Designing a minibinder for an SRPBCC family protein

Oily side chains gain from being buried, whereas charges and backbone amides pay for losing water unless they find a new partner. The site on this SRPBCC family protein from Proteinivoraceae posed both problems at once, with leucines, isoleucines and phenylalanines lying beside loops that carried charged and polar groups.

Target sequence: MPFVETDIIIKGDINEIYPIVKDMESYPKFMDSVKSIKVIERGENSTLTQWKTELKGKPFNWVEKDVFYDEDYKITYELTSGDLKKFEGQWTLTENPEGVKVHLTVDFEFGVPMIASLLNPIAKLIIKQNLDSMLTGIKGEVEK

Starting binder, 65 residues: SASESAMSEAEREEILRILKEALEALQREEERYEKNGPGDDDGARELRSIRSNISFLRYLIAALQ

Predicted starting complex, target first:
């Protein structure tokens, strides 16, 4: 099962940073590849959102369910569009001497009929680059 | 990151070739299902899986170009 994780340290108070991480509808303001995020459904501790992104002129769109565990500074997410059996993960914020560590994970399952051993390492690399870019965007927004 | 920018041009080109070949193979499978229909719930689930994997491969290719 392919697994990707990354983190970043953001200077600031965890109670000021966590709401910024939660406010995904604002991500297009500081993440170039994210064109829009719209809340479709809102539960007590969850949202269903439509993500519209673009990379090199090509659209990449999905529906995402996010569950908020505010007491733990944690968000779990999963993609509910498409037929992937697993594309999900979590955000976790923890206090650190240098600031707040924002840890982001992805578990994914990619169909592997032909070149699984080669394809999964490539996917991990590219997904990590995407996660790093998102975290860098959030850090820039917080530390501006 | 600096480590991620260390991929050689030759490595990037080879990876792109492999991804494009995988994409073409999945597109052929998608075409077979569309032409003949998925048949049943298992076939419908497989077609959705193929389409999701096609979308994912397109993302990976775009990210490397």
């Amino acid at each position: 099962m392919p697994f990707v994780e990354t983190d970043i340290i953001i200077k600031g108070d965890i109670n000021e940073i966590y709401p910024i991480v939660k406010d995904m509808e604002s991500y297009p303001k500081f993440m170039d590849s994210v064109k829009s995020i719209k809340v479709i459904e809102r539960g007590e501790n969850s949202t269903l959102t439509q993500w519209k992104t673009e990379l090199k002129g090509k659209p990449f769109n999905w529906v995402e369910k996010d569950v908020f565990y505010d007491e733990d500074y944690k968000i779990t997410y999963e993609l509910t569009s498409g037929d992937l059996k697993k594309f999900e993960g979590q955000w976790t914020l923890t206090e650190n001497p240098e600031g707040v560590k924002v840890h982001l994970t992805v578990d994914f399952e990619f169909g592997v009929p032909m070149i699984a051993s080669l394809l999964n390492p490539i996917a991990k690399l590219i997904i990590k680059q995407n996660l790093d870019s998102m975290l860098t965007g959030i850090k820039g927004e917080v530390e501006k | 990151s600096a480590s991620e920018s260390a991929m050689s041009e030759a490595e990037r080109e080879e990876i792109l070739r492999i991804l494009k070949e995988a994409l073409e193979a999945l597109q052929r499978e998608e075409e077979r299902y569309e032409k003949n229909g998925p048949g049943d719930d298992d076939g419908a689930r497989e077609l959705r899986s193929i389409r999701s994997n096609i979308s994912f491969l397109r993302y990976l290719i775009a990210a490397l170009q």

Each candidate was made from the incumbent, the best design up to that point, and compared with it. All structures and changes in binding were computed predictions, unconfirmed by measurement.

1. The replacement p.Ala62Pro changed an alanine in the binder's second helix that rested against target Leu55. The variant was predicted to engage the target far less strongly than the incumbent and was dropped. It could not be placed reliably on the target. Proline lacks an amide hydrogen and restricts the backbone, so it probably disrupted the end of the helix.

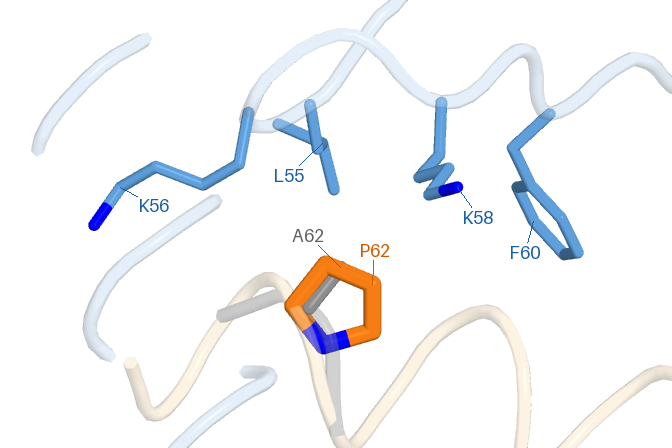
The p.Ala62Pro site, with the old side chain gray, the new one orange, and target Leu55, Lys56, Lys58 and Phe60 blue. These views use one predicted model apiece and draw its polar contacts as dashes; the text goes by what most predictions agree on, which may be fewer bonds.

2. In p.Leu60Phe, an aromatic ring replaced a second-helix leucine that sat against target Ala123 and Ile126. The modelled association was weaker than the incumbent's, and leucine stayed. No dependable binding geometry emerged, perhaps because the larger, rigid ring did not fit against the target helix.

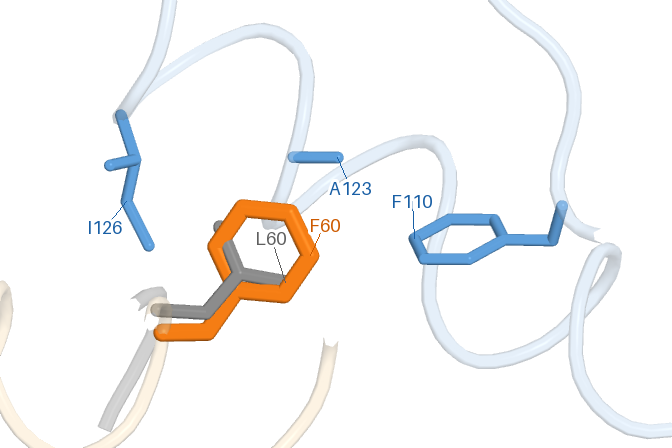
Binder p.Leu60Phe beside target Phe110, Ala123 and Ile126.

3. The candidate p.Asn53Glu altered a second-helix asparagine that touched target Gly111 and hydrogen-bonded to its backbone. When binding was computed, the variant held about as strongly as the incumbent and was not adopted. Glutamate kept the hydrogen bond and packed against target Phe110, but binder Leu57 lost Phe110 and binder Tyr59 lost target Ile126. The gains and losses may have cancelled.

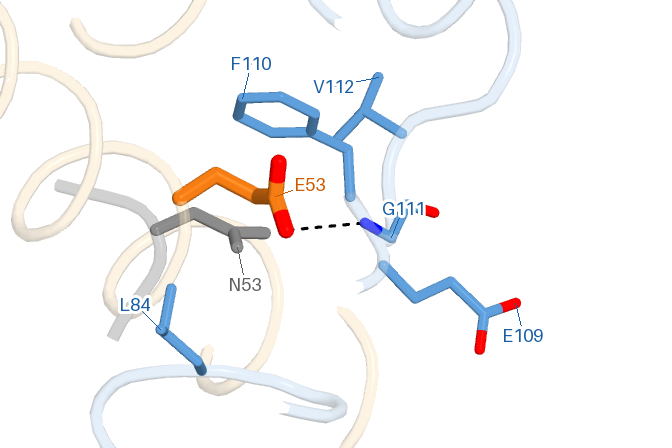
Binder p.Asn53Glu with target Phe110, Gly111 and Val112.

4. In the first helix, p.Ile15Lys replaced an isoleucine that leaned on target Ile122. According to the model, this likely enhanced binding, and the candidate became the incumbent. Lysine reached target Leu125 as well as Ile122, while binder Ile18 gained target Ile122 and binder Ala22 gained target Leu119. Lysine's long hydrocarbon stem can cover an oily surface while its charged tip stays in water, which may have suited this spot.

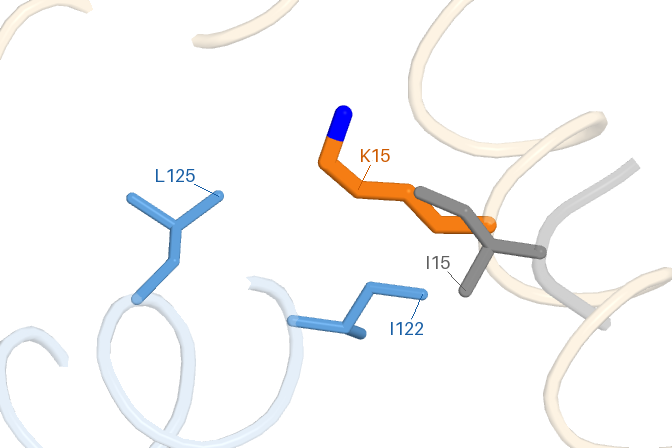
Binder p.Ile15Lys beside target Ile122 and Leu125.

5. The candidate p.Ile18Met/p.Phe56Ile/p.Arg58Met/p.Ala63Lys changed both helices. Binder Ile18 had contacted target Leu118 and Ile122, and binder Phe56 had met target Leu84, Phe110 and Ile127. Binder Arg58 only grazed target Phe60, as binder Ala63 did target Leu55 and Ile126. The variant was predicted to engage the target far less strongly than the incumbent and was discarded. Its placement was uncertain. Losing the ring at position 56 was a plausible cause, but no single replacement could be blamed.

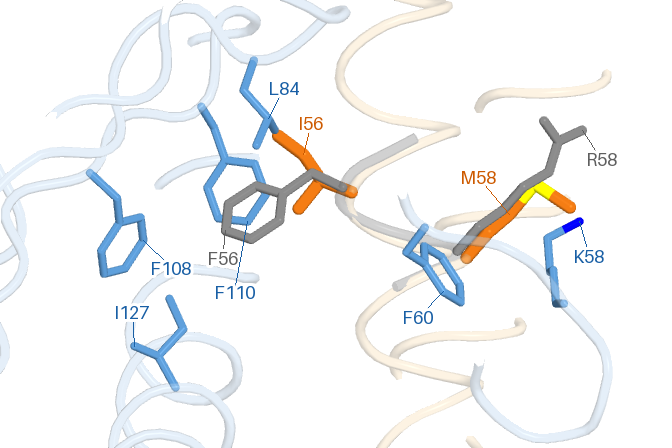
Binder p.Phe56Ile/p.Arg58Met among target Phe60, Leu84, Phe110 and Ile127.

6. With p.Asn53Asp, a carboxylate replaced the amide of the binder residue hydrogen-bonded to the backbone of target Gly111. The predicted association was far stronger than the incumbent's, and the replacement was carried forward. Aspartate hydrogen-bonded to the backbone of target Gly111 and Val112, and packed against these residues, Phe110 and Ile115. A short carboxylate was probably well placed to accept bonds from the loop's neighbouring NH groups. Charge alone seemed insufficient, since the longer glutamate had brought no gain.

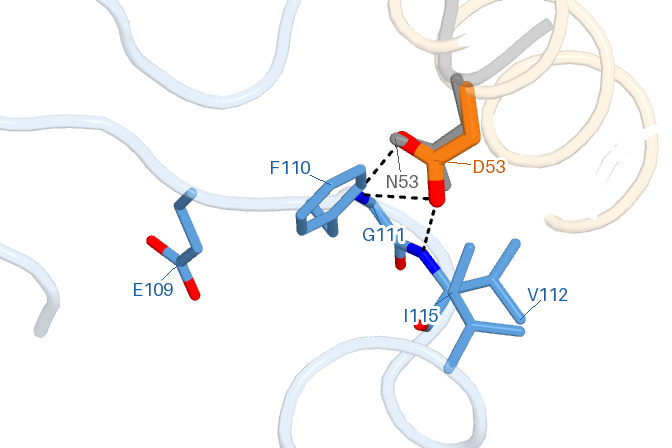
Binder p.Asn53Asp with target Phe110, Gly111, Val112 and Ile115.

7. The replacement p.Leu19Ser shortened a first-helix residue that lay against target Ile122. In the computed assessment, the variant bound about as strongly as the incumbent, which stayed. Serine only brushed target Leu119 and Ile122. Binder Tyr59 and Ala63 gained target Ile126, while Tyr59 lost its hydrogen bond to target Asn130 and binder Ala22 lost target Leu119. The interface apparently traded one set of contacts for another.

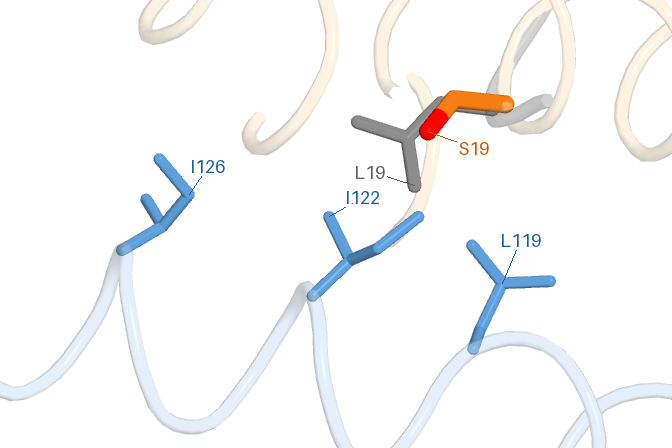
Binder p.Leu19Ser near target Leu119, Ile122 and Ile126.

8. In p.Ser55Arg, arginine replaced a second-helix serine with no consistent partner on the target. The model suggested little effect on binding, and serine was kept. Arginine formed a salt bridge with target Asp83, but the attraction may only have repaid the cost of shedding water and ordering a flexible side chain.

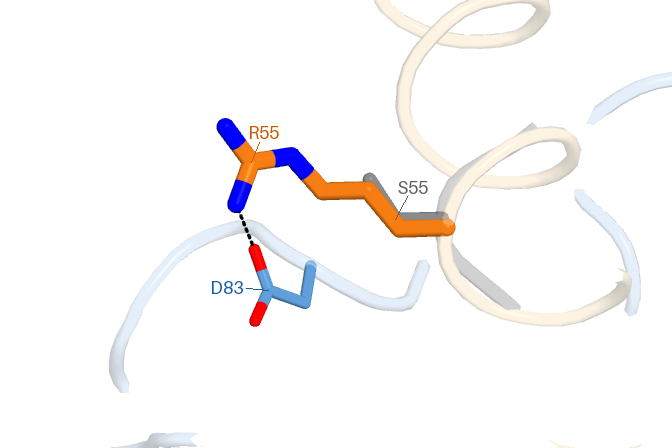
Binder p.Ser55Arg with target Asp83.

9. The candidate p.Leu19Ser/p.Ser49Asp/p.Ser52Asn/p.Leu57Thr altered the first-helix contact with target Ile122 and a stretch of the second helix. There, binder Ser49 had touched target Gly111, Ser52 had touched target Asp83, and Leu57 had met target Phe110 and Leu119. The variant was predicted to engage the target more strongly than the incumbent, and all four replacements were kept. Binder Asp49 and Asn52 retained their predecessors' partners, Thr57 held only target Leu119, and Ser19 made glancing contact. Binder Phe56, Tyr59 and Leu60 gained target Phe87, Ile126 and Leu119, respectively, although binder Ile18 and Asp53 lost some packing. The second helix may have settled more snugly. Since p.Leu19Ser alone had been neutral, the gain probably needed at least one of the others.

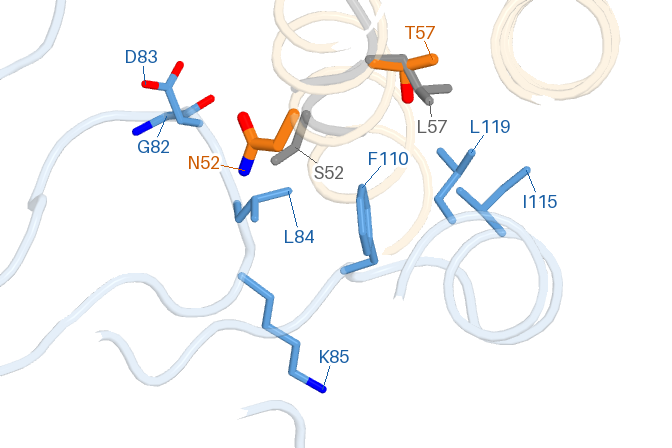
Binder p.Ser52Asn/p.Leu57Thr with target Asp83, Leu84, Phe110 and Leu119.

10. The candidate p.Ser5Thr/p.Lys15Tyr/p.Asp53Tyr/p.Leu64Ile spanned the binder. Its loop residue Ser5 had made a backbone hydrogen bond to target Gln129, Lys15 had covered target Ile122 and Leu125, Asp53 had bonded to target Gly111 and Val112, and Leu64 had touched target Ile126. The modelled association was far weaker than the incumbent's, and the set was rejected. Binder Tyr53 kept the bond to Gly111 but not to Val112, and Thr5 lost the bond to Gln129. Binder Tyr15 kept lysine's partners, while Ile64 shifted to target Ile122. Losing the aspartate was a likely contributor, though it was not tested separately.

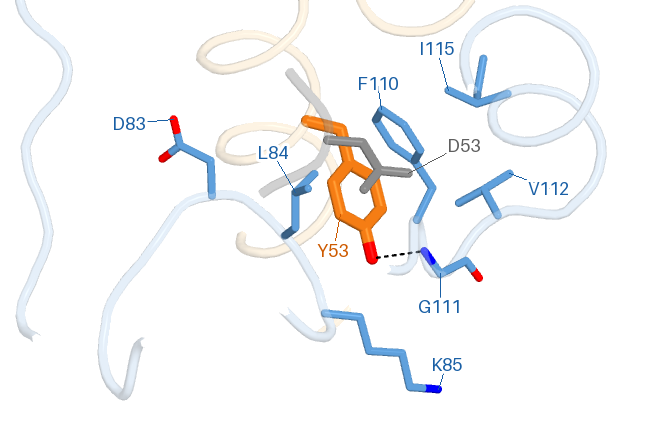
Binder p.Asp53Tyr beside target Leu84, Phe110, Gly111 and Val112.

11. The replacement p.Ala22Gly removed a first-helix methyl group that rested on target Leu119. When binding was computed, the variant roughly matched the incumbent, and alanine remained. Glycine skimmed target Ile115 and Leu118, while binder Ile18 regained Leu118, possibly making up for the small loss.

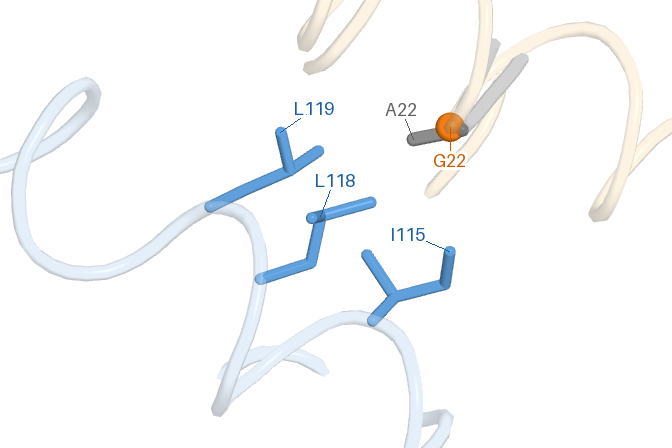
Binder p.Ala22Gly near target Ile115, Leu118 and Leu119.

12. The candidate p.Asp49Glu/p.Phe56Lys/p.Tyr59Arg/p.Leu64Asn reworked the second helix. Binder Phe56 had nestled among target Leu84, Phe87, Phe110 and Ile127, and binder Tyr59 among target Leu55, Phe60 and Ile126. Binder Asp49 and Leu64 had touched target Gly111 and Ile126, respectively. By the model's account, the set likely diminished binding greatly, and it was dropped. No trustworthy arrangement of the complex was found. Putting charges where aromatic rings had met oily surfaces was probably costly, although the individual effects were not separated.

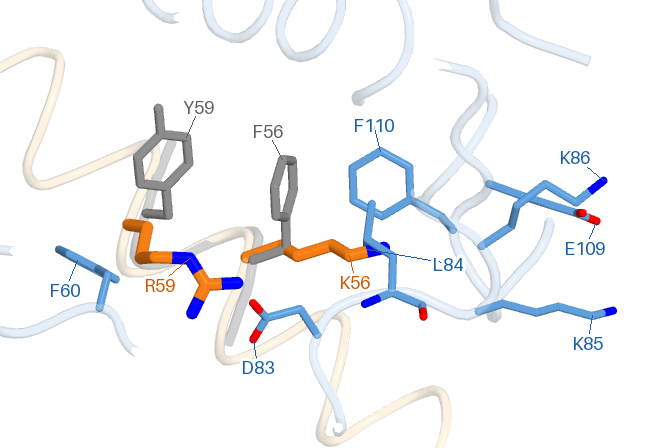
Binder p.Phe56Lys/p.Tyr59Arg, laid onto the earlier design's pose, with target Phe60, Leu84 and Phe110.

13. In p.Leu60Met, methionine replaced the binder leucine lying against target Leu119, Ala123 and Ile126. The variant was predicted to engage the target about as strongly as the incumbent and was not taken up. Methionine kept those partners and added target Phe110 and Ile122, so broader contact did not guarantee a gain. Its flexibility may have let it fit where phenylalanine, in an earlier background, had fared worse.

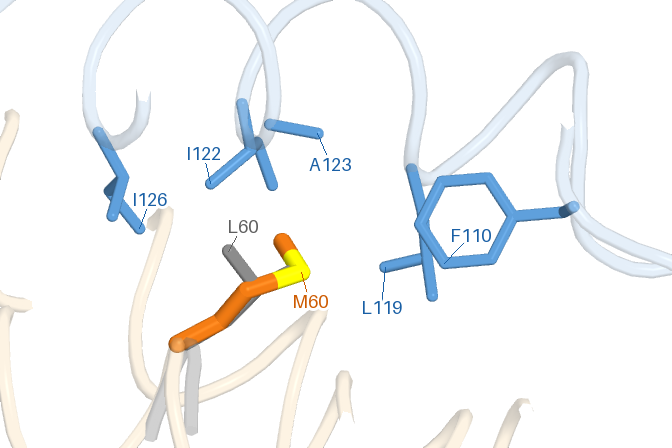
Binder p.Leu60Met among target Phe110, Leu119, Ile122, Ala123 and Ile126.

14. The replacement p.Ser55Arg came up again, with the binder serine now lightly touching target Phe60. The computed association was about as strong as the incumbent's, so serine stayed. This time arginine lay against target Gly82 without the salt bridge, suggesting that neither interaction added much.

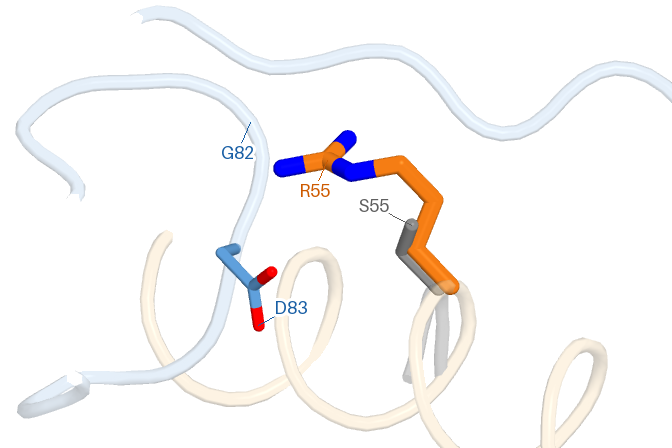
Binder p.Ser55Arg beside target Gly82 and Asp83.

15. Near the binder's amino terminus, p.Ala2Lys changed a loop residue that had no lasting contact with the target. Predicted binding was about level with the incumbent's, and the replacement was set aside. Lysine found no regular partner either and presumably remained in water.

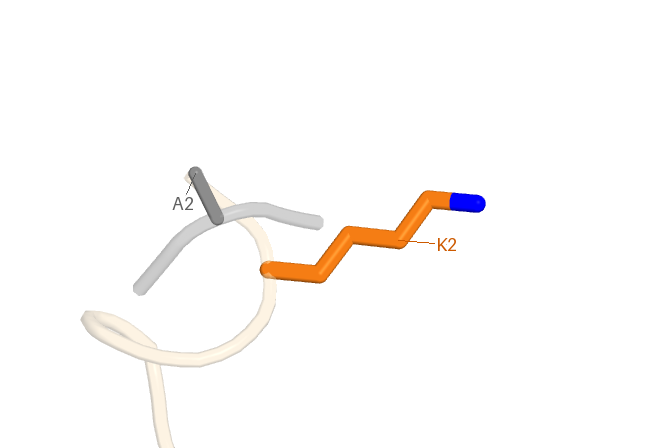
Binder p.Ala2Lys, with the old binder laid onto the new pose and no target residue close enough to draw.

16. With p.Asn52Leu, an oily side chain replaced the second-helix amide next to target Asp83. The model indicated that binding was likely unaffected, and asparagine was retained. Leucine still touched Asp83, while binder Phe56 lost target Phe87. The contact at position 52 apparently did not depend on a polar group.

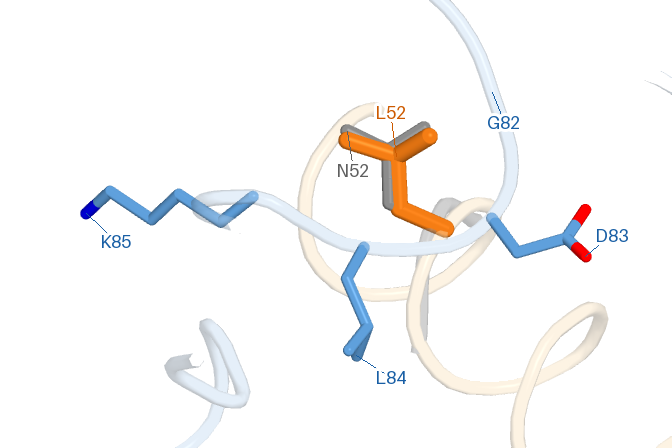
Binder p.Asn52Leu with target Gly82, Asp83, Leu84 and Lys85.

17. The candidate p.Leu26Met altered a first-helix leucine that met target Val112 and Ile115. It was expected to engage the target about as strongly as the incumbent and was not carried forward. Methionine kept only Ile115, and binder Leu60 lost target Leu119. The contacts did not explain why these losses were tolerated.

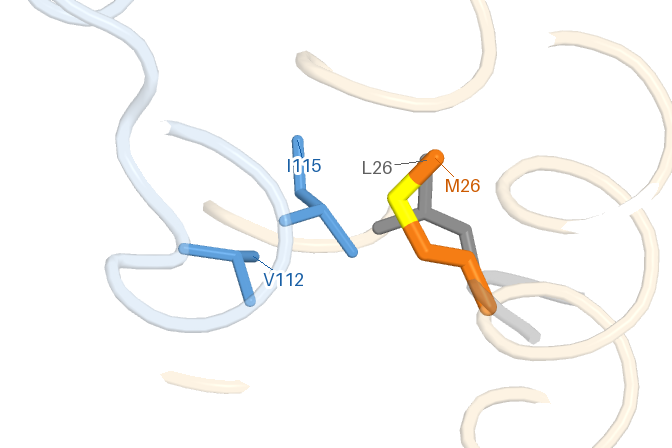
Binder p.Leu26Met beside target Val112 and Ile115.

18. At the binder's carboxyl terminus, p.Gln65Glu replaced a glutamine that made a backbone hydrogen bond to target Lys56. The modelled association was about as strong as the incumbent's, and glutamine stayed. Glutamate preserved that bond and added a salt bridge to target Lys58, which was perhaps too exposed to water to matter.

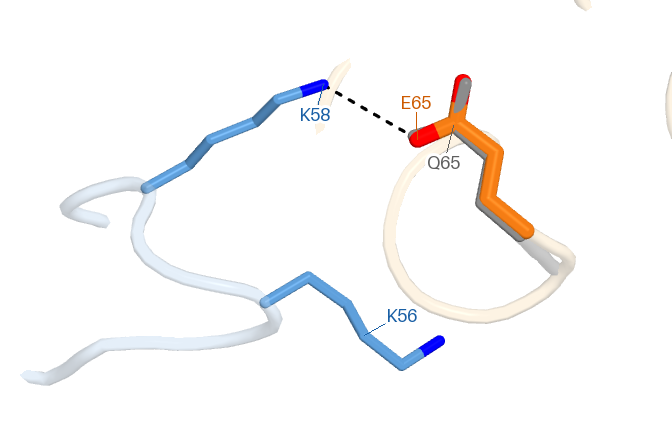
Binder p.Gln65Glu with target Lys56 and Lys58.

The best design overall was candidate 9, which carried p.Ile15Lys/p.Leu19Ser/p.Ser49Asp/p.Ser52Asn/p.Asn53Asp/p.Leu57Thr. It was predicted to bind far more strongly than the starting binder, and its interface was modelled with confidence.

Final binder: SASESAMSEAEREEKLRISKEALEALQREEERYEKNGPGDDDGARELRDIRNDISFTRYLIAALQ

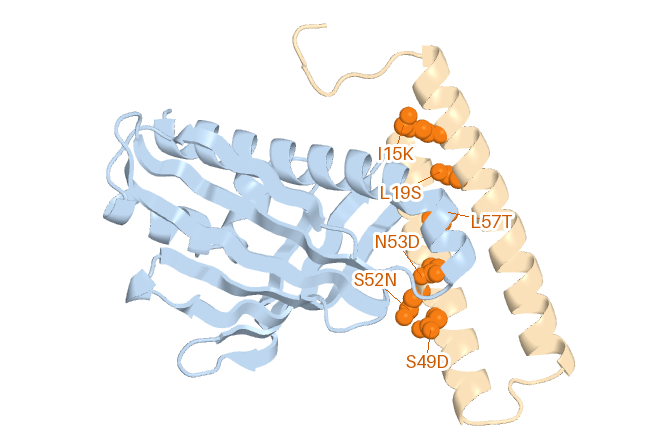
The whole final complex, with the target pale blue, the binder pale orange and side chains that differ from the start as orange spheres.

For this target, the predictions favored a hydrophobic helical face beside a precise polar anchor. The anchor was binder Asp53, whose short carboxylate met the backbone of target Gly111 and Val112. The face centred on aromatic binder Phe56 and Tyr59, with leucine or methionine at position 60, covering the target's oily surface around Leu55, Phe110 and Ile126. On the binder's first helix, Lys15 was preferred to isoleucine beside target Ile122 and Leu125, with binder Ile18, Ala22 and Leu26 adding nonpolar contact. Binder Ser19, Asp49, Asn52 and Thr57 were favored as a group.

New salt bridges at the margins earned no predicted advantage. The predictions argued against proline at binder position 62, phenylalanine at 60, and combinations that removed Asp53 or the aromatic rings of the second helix.